Antibody Fv substitutions against an Orientia tsutsugamushi TPR repeat protein

The starting design was an antibody Fv that sat against the helices and C-terminal tail of a TPR repeat family protein from Orientia tsutsugamushi. The target sequence may represent one domain of that protein.

Target sequence: MKGVCLGKLGQFQKAIKNFDLAIKYKPDLAVSYVYKGVCLDELGQRKEALENFDLAIKYDPNNGTLYKF

Starting design: VH: QVQLVQSGAEVKKPGASVKVSCKASGYSFTDSVFHWVRQAPGQGLEWMGRIFPKRGITKYAPRLQDRVTMTRDTSTSTVYMELSSLRSEDTAVYYCARTAEVYHNESVYWGQGTTVTVSS VL: DVVMTQSPLSLPVTLGQPASISCKSSQSLLDDFGNQYLNWFQQRPGQSPRRLIYEASNRASGVPDRFSGSGSGTDFTLKISRVEAEDVGVYYCMQAYSDTSTFGQGTRLEIK

Modelled complex:
């Protein structure tokens, strides 16, 4: 999974486009926001990554994936 | 400068409750995740639970979940851990710890610890 | 519950010699992104813990490069290439893979 988001800058941005489509189709699917957030984080866009992680938490508050110590 | 300052030492009787505070400075309080970890004398570390202050979302260790409550006050940048029905086995140093952001856990900051003594 | 088992529990080491601490988890700590949710903490006498290693092999900021972490899946190792007097303390591994975190029992490192 991380390898799918890795690579050149254009690859991360293309992956984000695909997650944006998934969000448009199912806007309450937490995993889409997690994956988009991870890609944004790999691009160094930490504030925008955090916004997506917050939405992921909104739609799945009981998943501990994002709260890791 | 990131800093976590905990409330002072407490002495309690069995059956009482204790509420320990942890005041954070630096970075965004609500974007952080806070964890509570305790350590009985001569023993190892025990994770008690966590709170995400932005949404007030908590998760507790199964062993403690019936007795522990974690809360926050965003206006004072403070998290709290309350442990009820105290027993002598709850005698420990209680630490708060902070990760700066969700997912991004490269930095962890610790409070100084709060000694809680439960004795008859 | 993910159980974390450390060995040895007591580790006397001669100054300047290497030290190695093993940590085994009851289930894999590898996520779908390739992250391994294994931390190493150091607790010096009378102090709060501090993190040495995150995600199995990344040194935390300010940690000397004589500390290294390795391993994958369920088996992890903390190494100190040359033990110094300030390394005395207790070392804990911790999993952060599941919704709840759990620590190993601790390894007490002492200078002999």
């Amino acid at each position: 999974m991380k390898g799918v988001c890795l690579g050149k800058l254009g690859q991360f941005q293309k992956a984000i486009k695909n997650f944006d489509l998934a969000i448009k189709y199912k806007p309450d699917l937490a995993v889409s926001y997690v994956y988009k957030g991870v890609c944004l984080d790999e691009l160094g866009q930490r504030k925008e990554a955090l916004e997506n992680f917050d939405l992921a938490i909104k739609y799945d508050p009981n998943n501990g994936t994002l709260y890791k110590f | 400068q990131v800093q976590l300052v905990q409330s002072g030492a407490e002495v309690k009787k069995p059956g009482a409750s204790v509420k320990v505070s942890c005041k954070a400075s630096g970075y965004s309080f609500t974007d952080s995740v806070f964890h509570w970890v305790r350590q009985a004398p001569g023993q190892g570390l025990e994770w008690m639970g966590r709170i995400f202050p932005k949404r007030g979302i908590t998760k507790y260790a199964p062993r403690l979940q019936d007795r522990v409550t974690m809360t926050r006050d965003t206006s004072t940048s403070t998290v709290y851990m309350e442990l009820s029905s105290l027993r002598s086995e709850d005698t420990a140093v209680y630490y708060c710890a902070r990760t700066a952001e969700v997912y991004h856990n490269e930095s962890v900051y610790w409070g100084q610890g709060t000694t809680v003594t439960v004795s008859s | 519950d993910v159980v974390m088992t450390q060995s040895p529990l007591s580790l006397p080491v001669t100054l300047g010699q290497p030290a190695s601490i093993s940590c085994k988890s009851s289930q894999s700590l590898l996520d779908d992104f390739g992250n391994q949710y294994l931390n190493w903490f150091q607790q010096r006498p009378g102090q709060s813990p501090r993190r040495l290693i995150y995600e199995a092999s990344n040194r935390a900021s300010g940690v000397p490069d004589r500390f290294s972490g390795s391993g994958s899946g369920t088996d992890f190792t903390l190494k100190i290439s040359r033990v110094e007097a300030e390394d005395v303390g207790v070392y804990y591994c911790m999993q952060a893979y599941s919704d709840t975190s759990t620590f190993g029992q601790g390894t007490r490192l002492e200078i002999k």

All structures and effects on binding described here were computed predictions, not measurements. Numbering is sequential along each chain and does not follow an antibody scheme.

The target's last residue, Phe69, lay between the two variable domains, among heavy-chain His35, Trp47 and Trp110 and light-chain Met94 and Ala96. In CDR-H2, heavy-chain Phe52 rested against target Ile57 and Tyr67, while heavy-chain Arg55 formed a salt bridge with target Asp54. CDR-H3 covered the target's hydrophobic Val38, Phe53 and Leu66 and reached its charged Asp41 and Arg46. Each mutant was made from and compared with the baseline, meaning the best design up to that point.

1. Heavy-chain V102D, in CDR-H3, ranked lower than the starting design. The valine had lain against target Phe53 and Leu66, and with aspartate the Fv could not be placed reliably. Burying a carboxylate on this hydrophobic patch was probably costly.

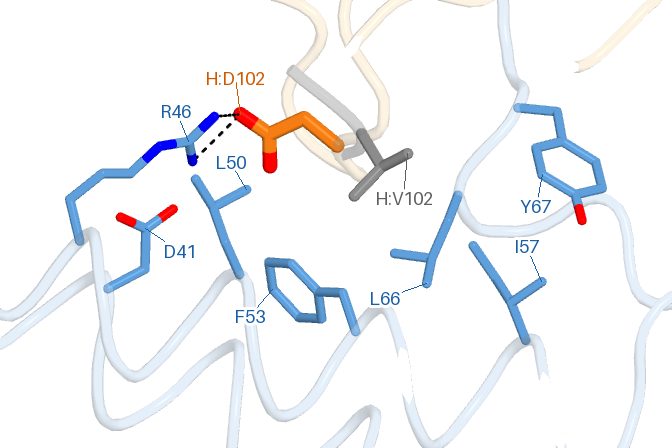
Heavy-chain V102D is shown near target Phe53, Ile57 and Leu66, with the old side chain in gray, the new one in orange and target residues in blue. These views use one predicted model apiece and draw its polar contacts as dashes; a bond that most other predictions lack is treated as absent in the text.

2. Heavy-chain K54V with light-chain A96V and Y97E was predicted to be severely damaging. In CDR-L3, Ala96 and Tyr97 had hydrogen-bonded through their backbones to target Lys68, and the alanine also touched target Phe69. Lys54 of CDR-H2 had only grazed target Asp54. The mutant had no dependable pose. Valine may have crowded the target's tail, but no single substitution could be blamed.

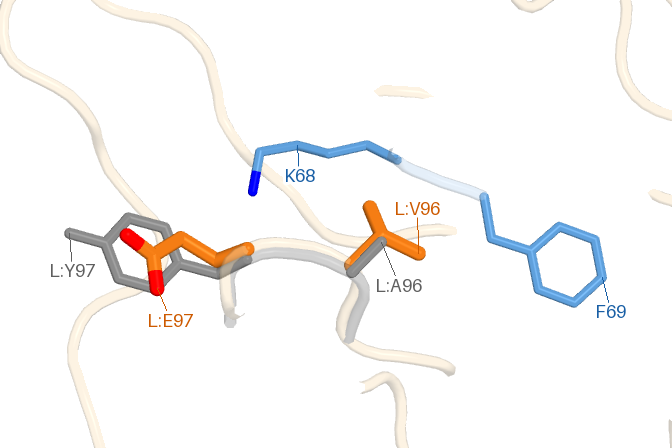
Light-chain A96V and Y97E are shown by target Lys68 and Phe69, with the mutant laid onto the baseline pose.

3. Heavy-chain K54A alone was predicted to impair binding. Although the lysine's contact had been marginal and alanine made no lasting one, the Fv shifted. Heavy-chain Tyr103 lost its contact with target Phe53 and its backbone hydrogen bond to target Leu66. A new salt bridge from heavy-chain Asp31 to target Arg46 apparently did not compensate.

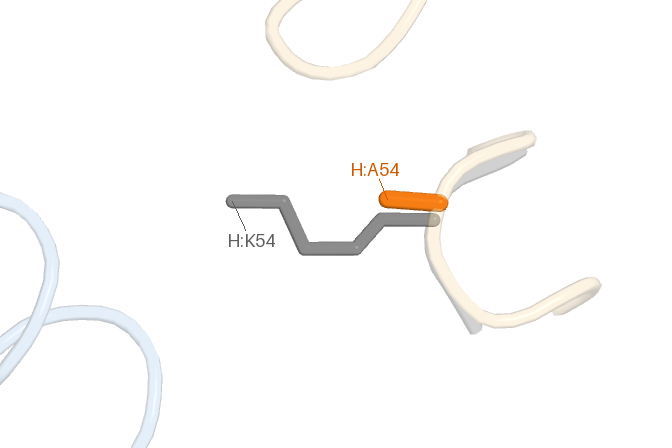
Heavy-chain K54A is shown with the baseline laid onto the new pose and no target residue close enough to draw.

4. The light-chain F33N mutant was predicted to bind more weakly. This CDR-L1 ring had covered target Met1, Tyr35 and Val38, and without it the pose became uncertain. A small polar amide was probably a poor match for that largely nonpolar surface.

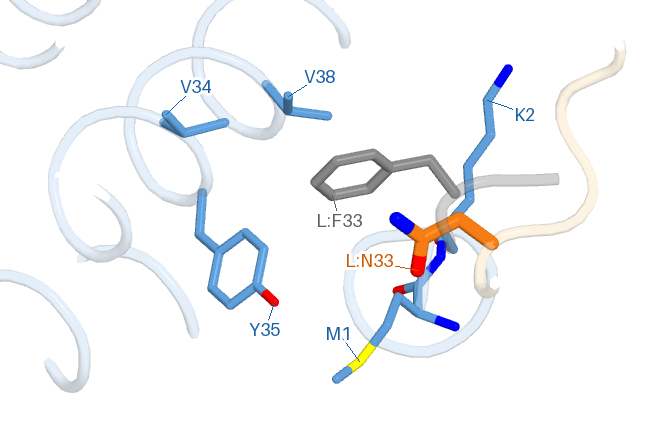
Light-chain F33N is shown near target Met1, Tyr35 and Val38, with the mutant laid onto the baseline pose.

5. Light-chain A96S ranked higher and became the baseline. Serine stayed against target Phe69 but gave up the backbone hydrogen bond to target Lys68. Elsewhere, heavy-chain Lys54 gained a salt bridge with target Asp54, and light-chain Phe41 lost touch with target Phe69. A small side chain seemed to suit the site, though the local contacts did not explain the gain.

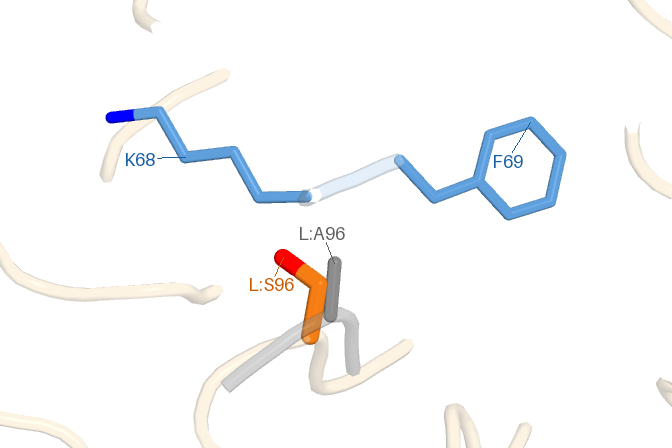
Light-chain A96S is shown beside target Lys68 and Phe69.

6. Heavy-chain F52Y was predicted to improve binding and was carried forward with A96S. The ring still lay on target Ile57 and Tyr67, and tyrosine added a hydrogen bond to target Asp54, which lost its salt bridge to heavy-chain Lys54. Heavy-chain Val102 also reached target Ile57. The likely benefit was a hydroxyl that met the acidic edge of the patch without sacrificing aromatic packing.

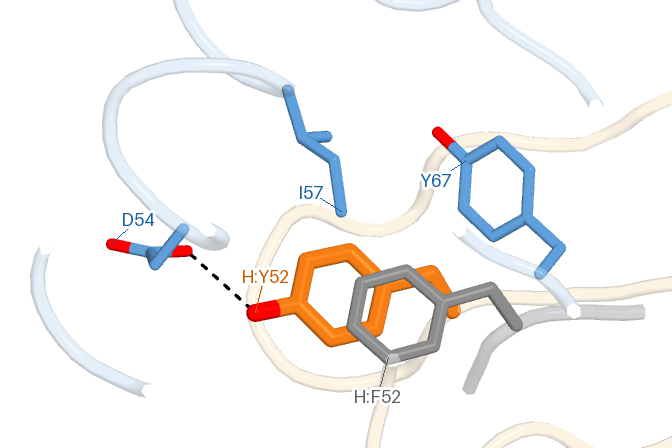
Heavy-chain F52Y is shown with target Asp54, Ile57 and Tyr67.

7. Heavy-chain R55K ranked far lower than the baseline. Arginine had paired with target Asp54 and leaned on target Lys58, whereas lysine merely brushed target Ile57. The hydrogen bond from heavy-chain Tyr52 to target Asp54 also disappeared. Since the charge was unchanged, arginine's reach and broad guanidinium group were probably what mattered.

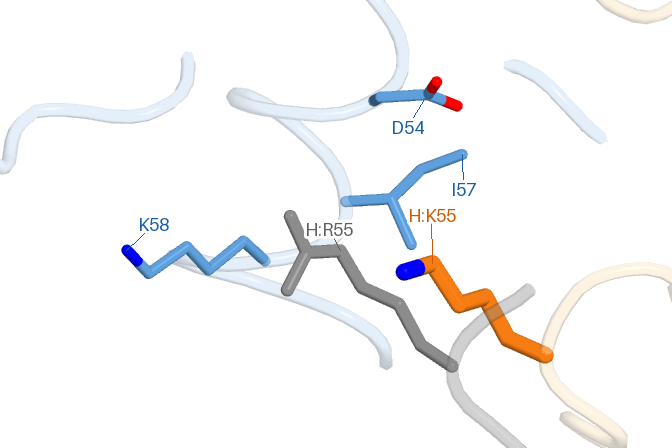
Heavy-chain R55K is shown with target Asp54, Ile57 and Lys58.

8. Together, heavy-chain H35W, N105V and E106Q were predicted to impair binding greatly. Trp35 in CDR-H1 still touched target Phe69, but heavy-chain Val37 and Trp47 no longer did. In CDR-H3, Val105 contacted the tail without asparagine's hydrogen bond to the target Phe69 backbone, and Gln106 lost glutamate's salt bridge to target Arg46. Either a crowded pocket or the missing polar contacts could have been responsible.

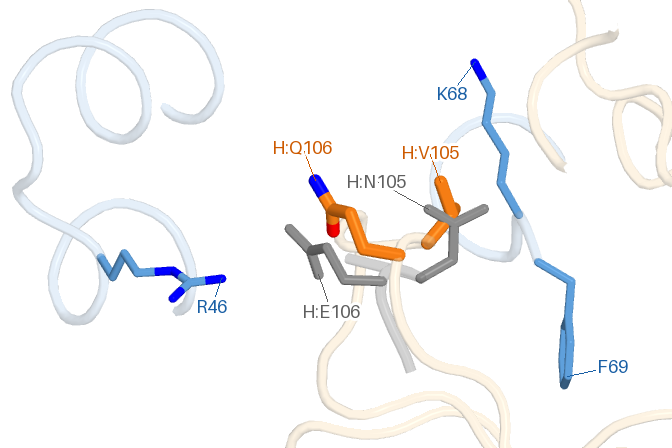
Heavy-chain N105V and E106Q are shown with target Arg46, Lys68 and Phe69.

9. Light-chain Y37D, in CDR-L1, was predicted to be tolerated, and the baseline stayed as it was. Tyrosine had touched target Thr65 and Lys68. Aspartate formed a salt bridge with that lysine, as did light-chain Asp31, while heavy-chain Tyr103 lost its hold on it. The gains and losses may have cancelled.

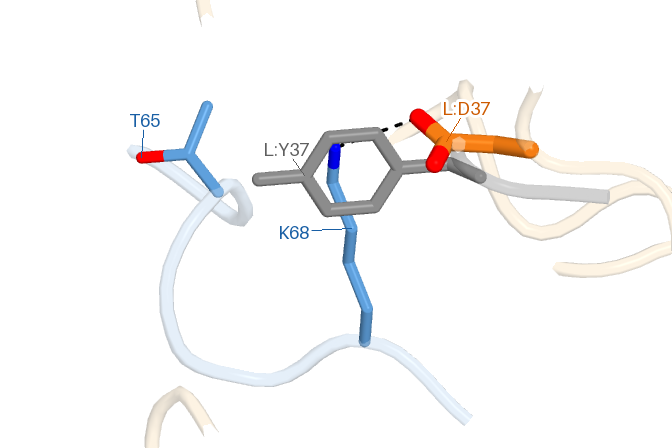
Light-chain Y37D is shown beside target Thr65 and Lys68.

10. With light-chain N35W, also in CDR-L1, the design ranked lower. Asparagine had only skimmed target Lys68, and tryptophan found no stable partner. Heavy-chain Val102 lost contact with target Ile57, and heavy-chain Tyr103 with target Lys68, suggesting that the extra bulk disturbed CDR-H3.

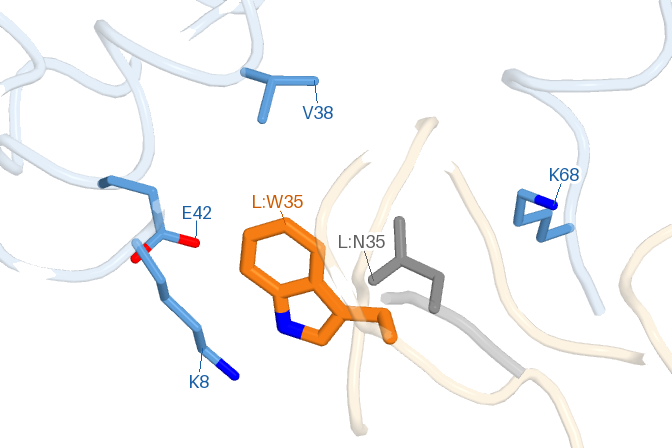
Light-chain N35W is shown with target Lys8, Val38, Glu42 and Lys68.

11. Heavy-chain Y52W was predicted to bind much more weakly. Tyrosine had linked target Asp54, Ile57 and Tyr67, and no trustworthy placement emerged with tryptophan. The indole lacked the hydroxyl and was perhaps too large for the site.

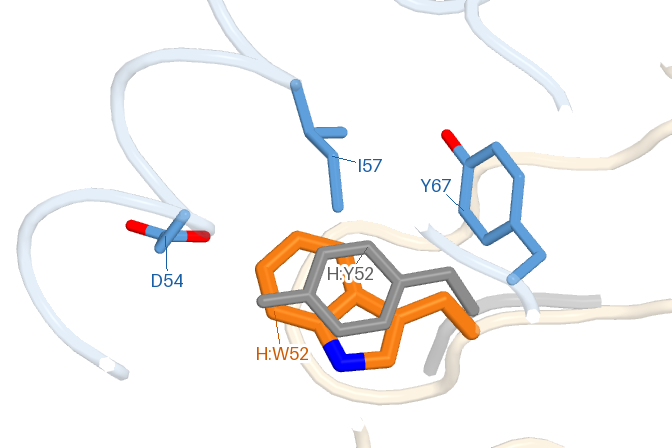
Heavy-chain Y52W is shown near target Asp54, Ile57 and Tyr67, with the mutant laid onto the baseline pose.

12. Heavy-chain H104Y, in CDR-H3, ranked about level with the baseline and was not kept. Like histidine, tyrosine hydrogen-bonded to target Asp41 and lay against target Arg46. It also reached target Phe53, but heavy-chain Tyr103 lost its backbone hydrogen bond to target Lys68, possibly offsetting the added packing.

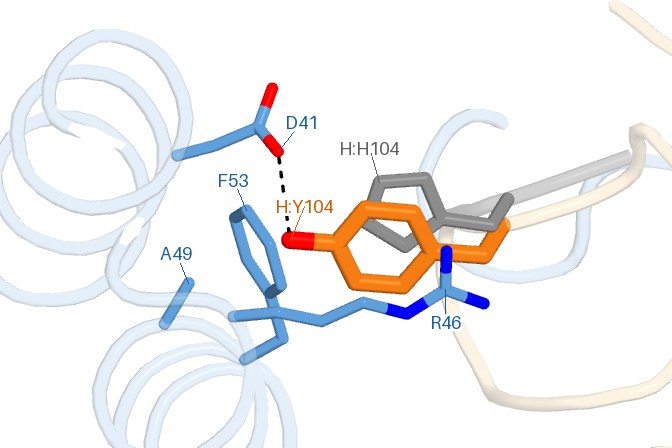
Heavy-chain H104Y is shown with target Asp41, Arg46 and Phe53.

13. The combination of heavy-chain R55K and I57Y with light-chain M94W ranked far lower. The original residues had engaged target Asp54 and Lys58, Pro61, and Phe69, respectively, and the mutant's pose was unresolved. R55K had been strongly unfavorable alone, so little could be inferred about the two larger rings.

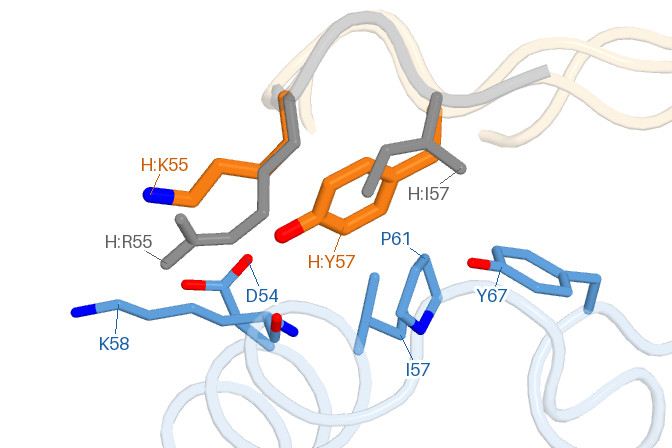
Heavy-chain I57Y and R55K are shown near target Asp54, Lys58 and Pro61, with the mutant laid onto the baseline pose.

14. Heavy-chain Y52V was predicted to be highly damaging. Valine kept the contact with target Tyr67 but reached neither target Asp54 nor Ile57. The Fv moved, separating heavy-chain Ile57 from target Pro61 and breaking the salt bridge between heavy-chain Glu101 and target Arg46. Taken with F52Y and Y52W, this suggested that the site preferred a single six-membered ring, ideally with a hydroxyl.

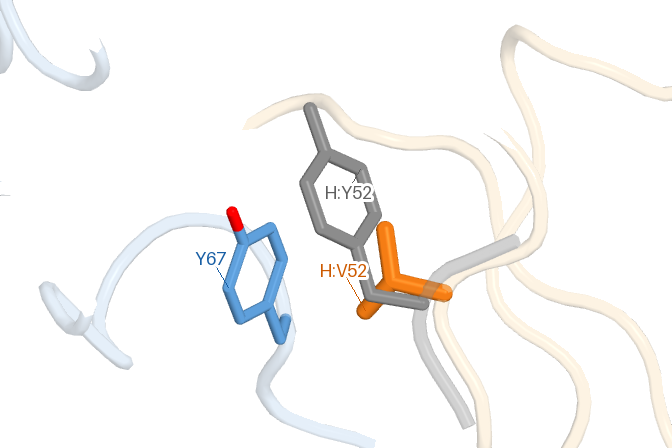
Heavy-chain Y52V is shown by target Tyr67, with the baseline laid onto the new pose.

15. The heavy-chain Y103S mutant was predicted to bind far more weakly. This CDR-H3 tyrosine had spanned target Val38, Phe53 and Lys68, while its backbone bonded to target Leu66 and Lys68. Serine instead made a hydrogen bond to target Asp41, and contacts were lost in CDR-H2 as well. The large ring probably both covered the hydrophobic surface and held the loop in place.

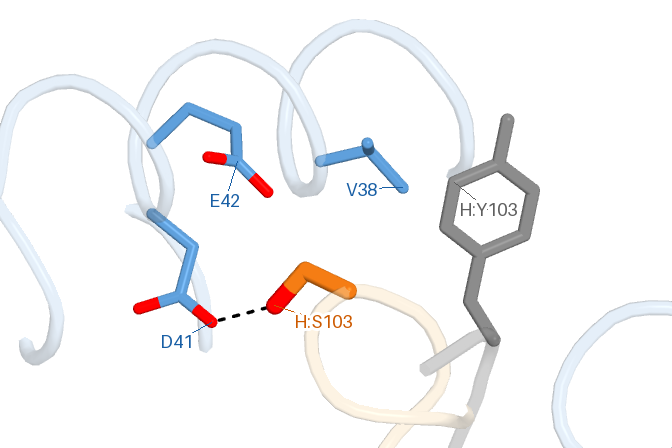
Heavy-chain Y103S is shown near target Val38, Asp41 and Glu42, with the baseline laid onto the new pose.

16. Light-chain Y97S left predicted binding essentially unchanged and was not adopted. Tyrosine had rested on target Thr65, while serine made no persistent contact. Heavy-chain Tyr103 took over from heavy-chain Val102 against target Leu66. This CDR-L3 ring appeared to contribute little.

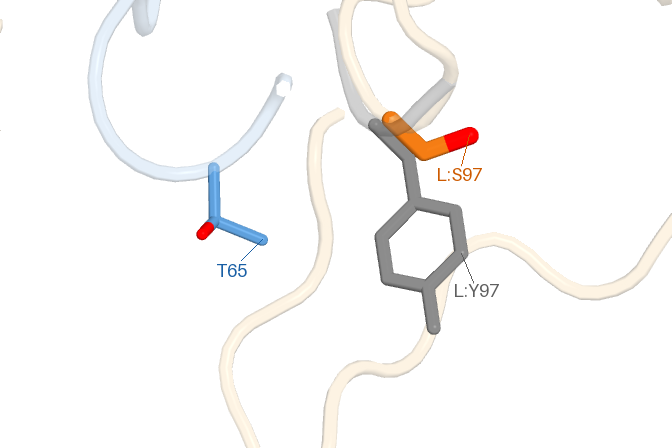
Light-chain Y97S is shown beside target Thr65.

17. Heavy-chain I57V and H104R with light-chain Y37S were predicted to be advantageous as a set, and all three were kept. Heavy-chain Val57 preserved the contact with target Pro61. Heavy-chain Arg104 replaced histidine's hydrogen bond to target Asp41 with a salt bridge, although it sat near the like charge of target Arg46. Light-chain Ser37 lost target Thr65 and scarcely reached target Lys68, and heavy-chain Glu106 no longer paired with target Arg46. The new salt bridge was a plausible source of the gain, but none of these substitutions was tested alone.

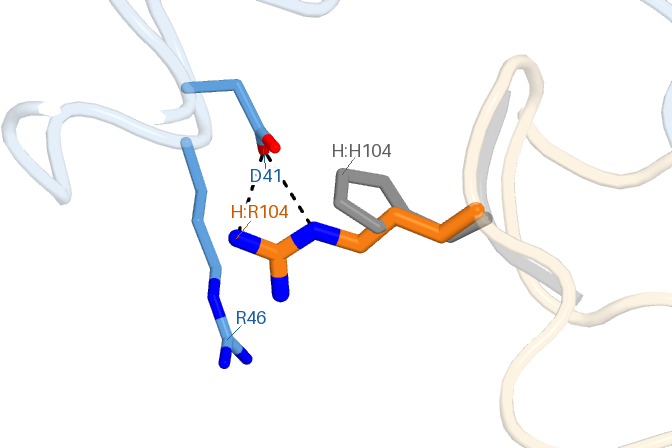
Heavy-chain H104R is shown with target Asp41 and Arg46.

Mutant 17 was the best design overall and ranked far higher than the starting design, with a confidently predicted interface. It carried heavy-chain F52Y, I57V and H104R and light-chain Y37S and A96S.

Final design: VH: QVQLVQSGAEVKKPGASVKVSCKASGYSFTDSVFHWVRQAPGQGLEWMGRIYPKRGVTKYAPRLQDRVTMTRDTSTSTVYMELSSLRSEDTAVYYCARTAEVYRNESVYWGQGTTVTVSS VL: DVVMTQSPLSLPVTLGQPASISCKSSQSLLDDFGNQSLNWFQQRPGQSPRRLIYEASNRASGVPDRFSGSGSGTDFTLKISRVEAEDVGVYYCMQSYSDTSTFGQGTRLEIK

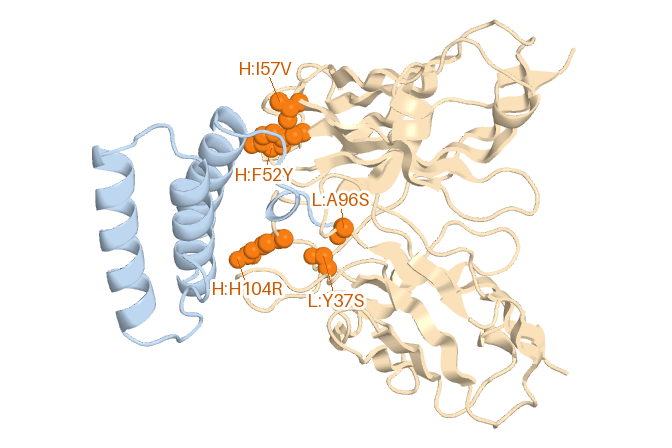
The whole final complex is shown with the target in pale blue, the binder in pale orange and the side chains that differ from the start as orange spheres.

For this target, the predictions favored hydrophobic cover of the helices with polar partners at the acidic edges. In the heavy chain, that meant Tyr52 and Arg55 around target Asp54, nonpolar Val102 and aromatic Tyr103 over target Phe53 and Leu66, and a side chain at position 104 able to bond with target Asp41. In the light chain, it meant Phe33 against target Tyr35 and Val38, and a small residue at position 96, preferably serine, beside the pocket holding target Phe69. Light-chain positions 37 and 97 were more permissive.

The predictions disfavored aspartate or small polar residues at those hydrophobic contacts, tryptophan or valine at heavy-chain 52, and lysine at heavy-chain 55. They also disfavored alanine at heavy-chain 54 and tryptophan at light-chain 35, despite the marginal contacts of the residues replaced. Larger side chains around target Phe69 appeared only in combinations, all of which ranked far lower, so the case for leaving that pocket uncrowded remained tentative.